The target is a histidine-containing phosphotransfer protein from Kalanchoe fedtschenkoi.

Target sequence: MAALAQLQKQHSDFAAALFYDYQLNDQFVQLHIVQDATNPDFVVNFLTTYFKESERMLNEMHVALENPVVDYKIVRQLAHKLRGSSASVGAFRVTETCSAFRGLIDLQNLQGLKQCLYRAHYENKTLKKHLEVLFKLEKKIKEAGGTVPPLNSEPPRPDPAADQAQPDTGSGAASSSGNNAPSLGNAGQSSRT

Starting binder sequence: MSQEKKFQKMLSLIESMVKSAESGGDEEGDIKNSLDFIAKALSDLFNLNDEQKKKLKEVEKKV

All structures and binding changes here were computed by a model assessing predicted interfaces, and none was measured.

## Round 1: S20R and F37W

With S20R and F37W together, the binder ranked about level with the starting design, which was retained. On the binder's first helix, S20 had touched target Q27 and hydrogen-bonded to the backbone of A87, whereas arginine formed a salt bridge with target D26. On the second helix, tryptophan kept F37's contacts with target F46, Y50 and S85 but lost T49 and E53. The substitutions may each have been neutral, or may have offset one another.

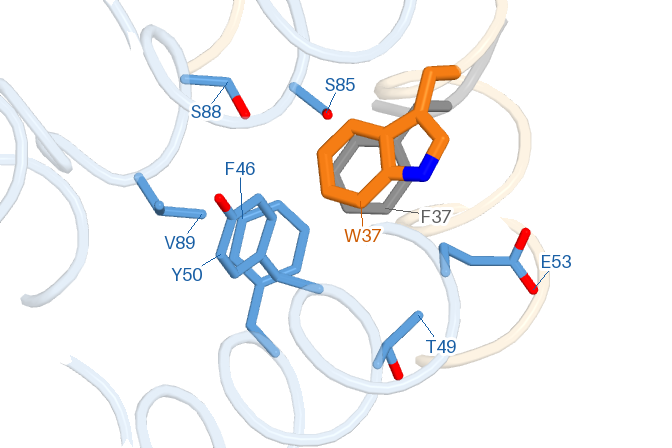
F37W near target F46, Y50 and S85, with the old side chain gray, the new one orange and target residues blue. Here and below, any dashes link polar atoms that lie close in one sampled model; the text follows the consensus of the predictions, so the two can differ.

## Round 2: A41T

A41T was predicted to stabilize the complex substantially, and it gave the new best design so far. Alanine on the second helix had reached only target F46, while threonine packed against both F46 and T49. Its small, branched side chain probably filled space that alanine left empty. The binder's first helix also changed contacts, with K6 gaining a salt bridge to target D36 and S16 losing a hydrogen bond to target Q27, so the benefit may not have been entirely local.

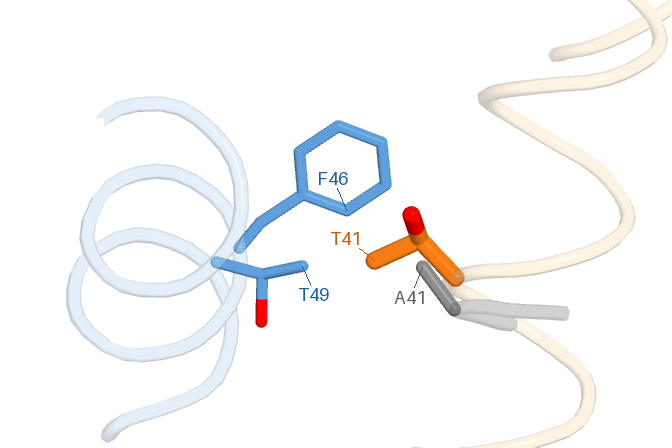
A41T with target F46 and T49.

## Round 3: N33A

N33A left the ranking essentially unchanged and was not kept. The asparagine, early in the second helix, had hydrogen-bonded to the backbone of target H80. Alanine simply rested against that histidine, and binder D30 picked up a hydrogen bond to it. The asparagine's bond therefore seemed dispensable.

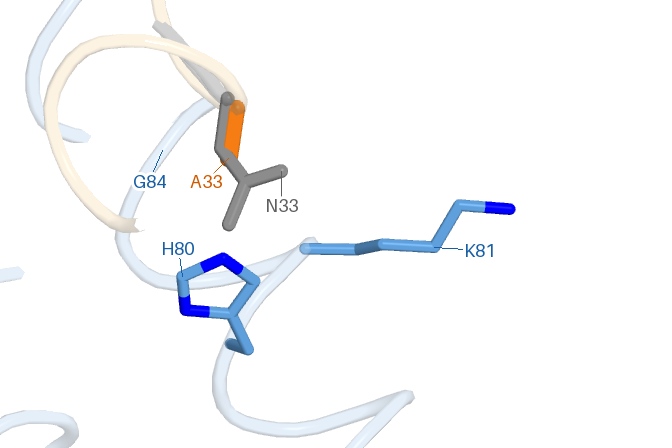
N33A beside target H80, K81 and G84.

## Round 4: N33P

Proline at the same position, N33P, ranked far worse than the best design so far and was discarded. It touched target H80 and K81 but gave up the backbone hydrogen bond. Alanine had lost that bond harmlessly, so the likelier problem was proline itself, which lacks an amide hydrogen and can distort a helix.

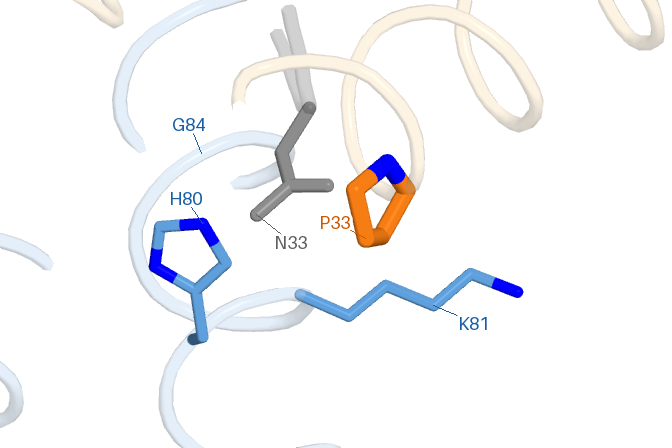
N33P beside target H80, K81 and G84.

## Round 5: D26F

D26F was computed to be roughly neutral and was not carried forward. In the loop between the binder's helices, aspartate had formed a salt bridge with target R83. Phenylalanine packed against target A87 and T95 instead, possibly making up for the lost charge pair.

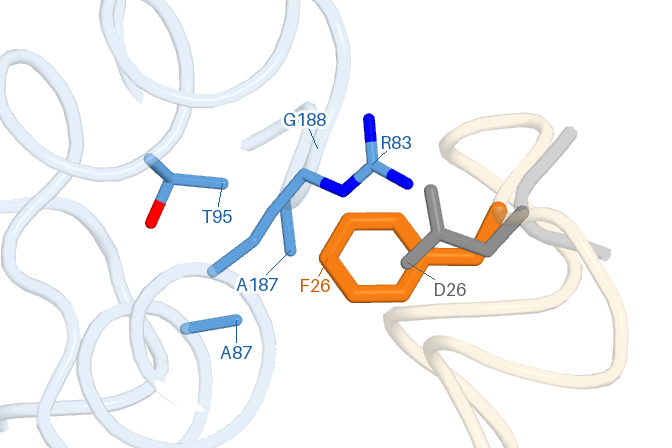
D26F near target R83, A87 and T95.

## Round 6: S16L and I38M

The pair S16L and I38M was computed to be favorable, and both entered the best design so far. On the first helix, serine had only grazed target Q27 and Q30, and leucine was similarly marginal beside Q30 and I33. On the second, methionine kept isoleucine's contacts with target F46 and S88 and also reached L31.

A longer, flexible side chain may have fitted that largely hydrophobic patch better, while leucine generally favors a helix more than serine does. Neither substitution was tested alone, so the credit cannot be assigned.

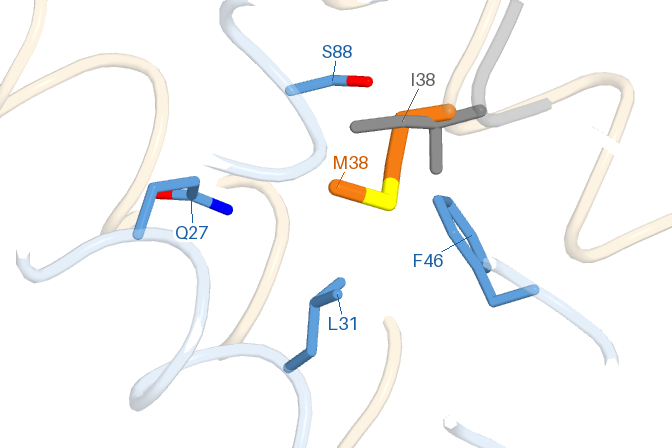
I38M among target Q27, L31, F46 and S88.

## Round 7: D26E and N33A

Combining D26E with N33A made no appreciable difference to the ranking, and neither was adopted. Glutamate preserved the loop's salt bridge to target R83. Binder N33 by now only brushed target H80, K81 and G84, and alanine again settled against H80, consistent with its earlier neutral result.

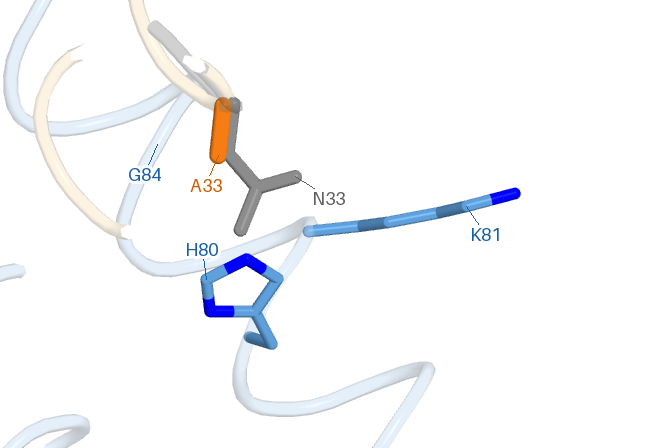
N33A with target H80, K81 and G84.

## Round 8: M17F

M17F ranked better and became part of the best design so far. Methionine on the first helix had packed against target Q27 and S88, and phenylalanine held both while adding A87. The broad, rigid ring probably covered these small target side chains more fully. Elsewhere, binder F37 regained a contact with target T49, while binder M38 lost its contacts with target L31 and F46.

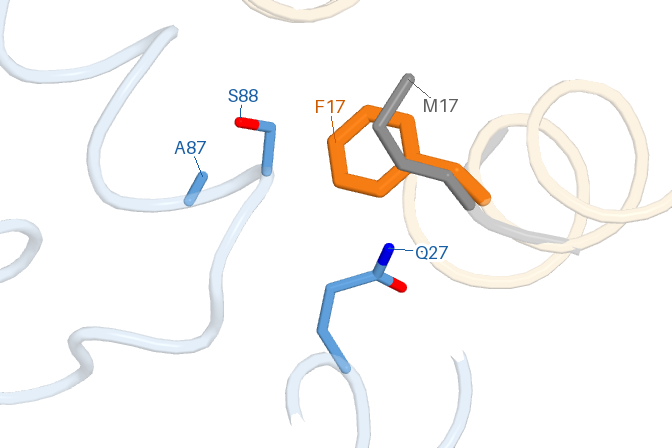
M17F against target Q27, A87 and S88.

## Round 9: K19R and S20N

K19R with S20N was predicted neither to stabilize nor to destabilize the complex, so both were left out. These positions, late in the first helix, made no consistent contact with the target before or after. Exchanging polar side chains there probably had little to act on.

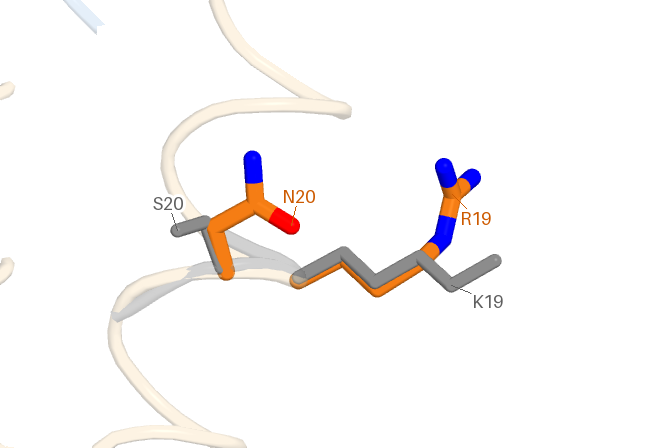
S20N and K19R, with the old binder overlaid on the new pose and no target residue near enough to draw.

## Round 10: F37N

F37N was predicted to destabilize the complex severely and was dropped. From the second helix, phenylalanine had spanned target F46, T49, Y50, E53 and S85, whereas asparagine reached only S85. A small polar amide presumably could not cover this partly aromatic surface. Tryptophan had been tolerated here alongside S20R, which also suggests a preference for a large ring.

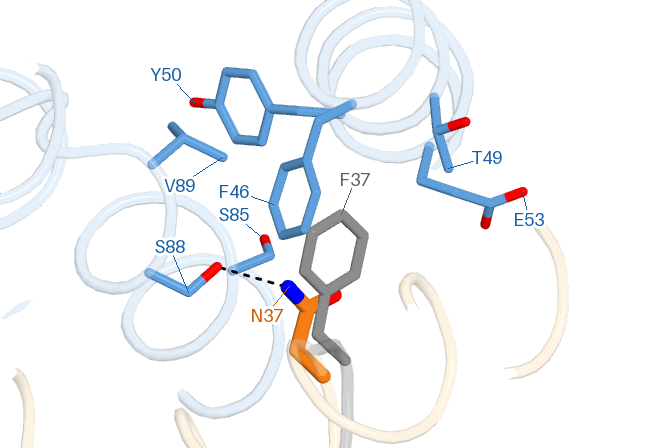
F37N near target F46, T49, Y50, E53 and S85.

## Round 11: K19R and D26E

K19R and D26E together ranked on a par with the best design so far, which stayed in place. Binder position 19 still had no stable partner on the target, and the loop glutamate paired with target R83 just as aspartate had. Both substitutions preserved charge and left the contacts alone.

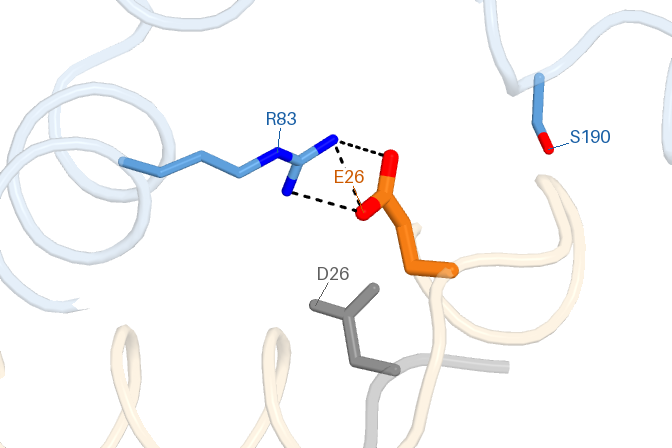
D26E with target R83 and S190.

## Round 12: K19R

On its own, K19R was computed to be neutral and was not kept. Neither lysine nor arginine engaged the target steadily from this spot on the first helix, in line with the paired results.

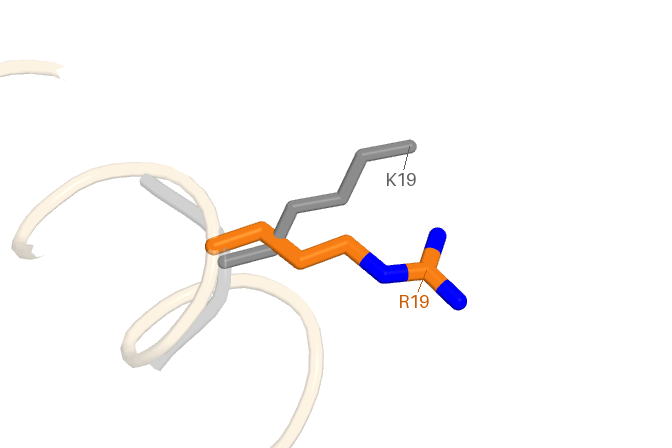
K19R, with no target residue close enough to show.

## Round 13: T41H and F46W

Together, T41H and F46W were computed to be strongly unfavorable, and both were discarded. Histidine still touched target F46 and T49, as threonine had. Farther along the second helix, the binder's own F46 had packed against target V34, N39 and F42, but tryptophan retained only V34. Binder F37 also lost target T49, and binder L45 lost target N45.

Both replacements were bulkier and may have disturbed the helix's close fit, although this round could not show which was responsible.

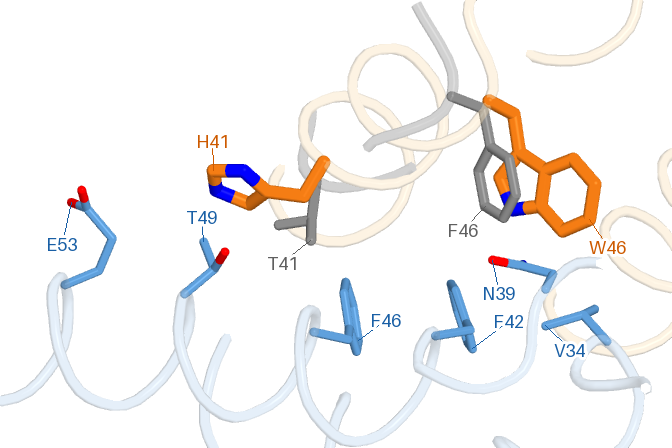
F46W and T41H with target V34, N39, F42, F46 and T49.

## Round 14: L45F

L45F ranked worse than the best design so far and was set aside. Leucine on the second helix had contacted target F42, N45 and F46. Phenylalanine kept F42 and N45 but lost F46, suggesting that a stiff ring fitted beside the target's phenylalanines less well than a compact aliphatic side chain.

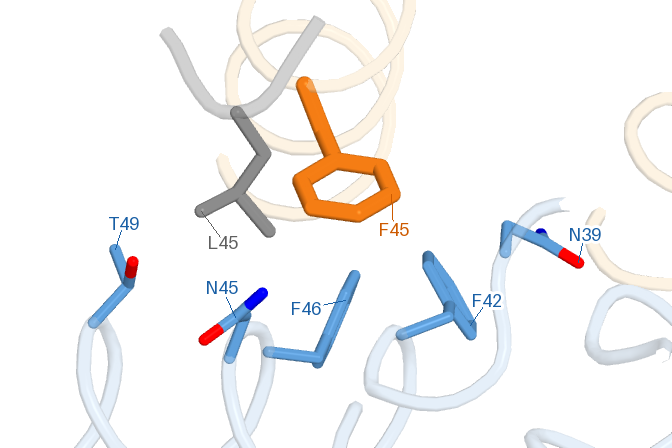
L45F near target F42, N45 and F46.

## Round 15: D44M

The ranking hardly moved with D44M, which was not adopted. Aspartate on the second helix had no lasting target contact, while methionine reached target T49. That extra contact may have been too peripheral to matter.

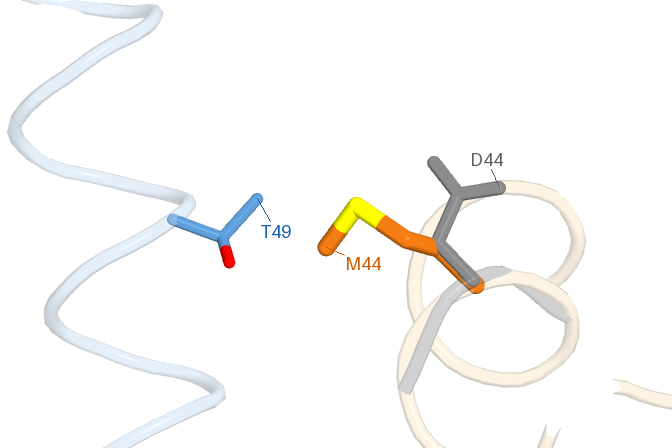
D44M beside target T49.

## Round 16: F17L

F17L was predicted to destabilize the complex, so phenylalanine stayed. Leucine touched target Q27 and S88 but missed A87, like the methionine replaced in round 8, and binder F37 again lost target T49. With both nonaromatic side chains ranking below phenylalanine, the ring's shape seemed to matter beyond hydrophobicity alone.

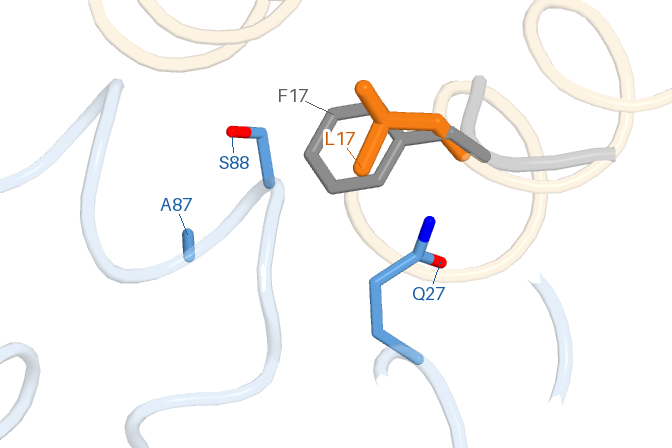
F17L against target Q27, A87 and S88.

## Round 17: S12L

S12L ranked much the same as the best design so far and was not retained. Serine and leucine alike only skimmed target I33 from the first helix, so the added hydrophobic surface probably found little to pack against.

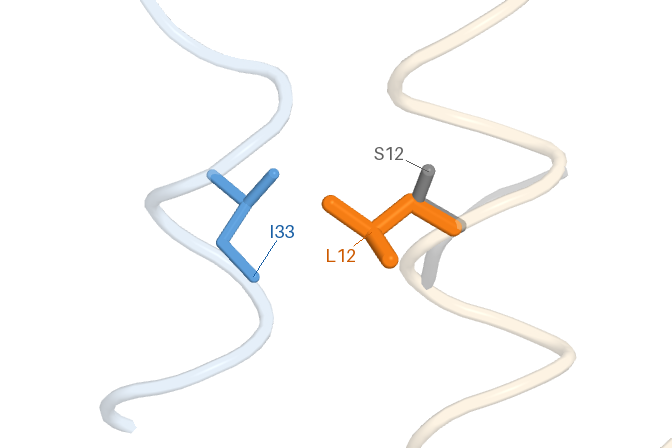
S12L near target I33.

## Round 18: D26E

D26E alone was computed to be neither favorable nor unfavorable, and aspartate remained. The loop's salt bridge to target R83 persisted, and binder S20 gained a hydrogen bond to the backbone of target G188 with no evident benefit. Either acidic side chain appeared adequate.

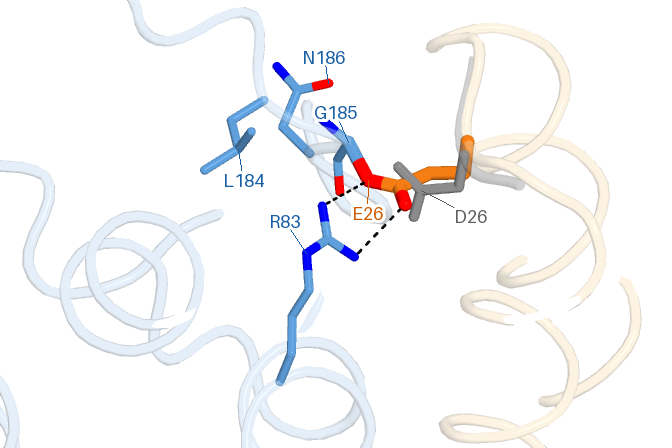
D26E with target R83, L184, G185 and N186.

## What this target wants from a binder

The best design overall came from round 8 and carried A41T, S16L, I38M and M17F. It ranked far better than the start, and its interface was predicted with confidence.

Final binder sequence: MSQEKKFQKMLSLIELFVKSAESGGDEEGDIKNSLDFMAKTLSDLFNLNDEQKKKLKEVEKKV

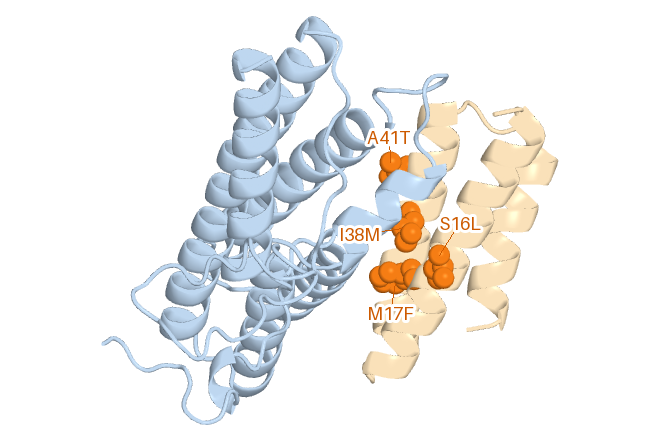
The final complex, with the target pale blue, the binder pale orange and side chains that differ from the start as orange spheres.

The predictions favor close, mostly hydrophobic packing of the binder's second helix against target F42, F46, T49 and Y50. That means a large aromatic at binder position 37, a small branched threonine at 41 and leucine at 45. Binder L42 and F46 complete the packing around target F42, although L42 was never varied and F46 never alone.

On the first helix, the predictions favor phenylalanine at 17, covering target Q27, A87 and S88. L16 and M38 are supported only as a pair. Binder M10 and L13 against target V34, and D30 paired with target R83 and R102, belong to the modelled interface but went untested.

Binder positions 12, 19, 20, 26 and 44 tolerated the substitutions tried without a predicted gain, as did 33 with alanine. The predictions argue against proline at 33, a small polar residue at 37, leucine or methionine in place of F17, phenylalanine at 45, and enlarging positions 41 and 46 together.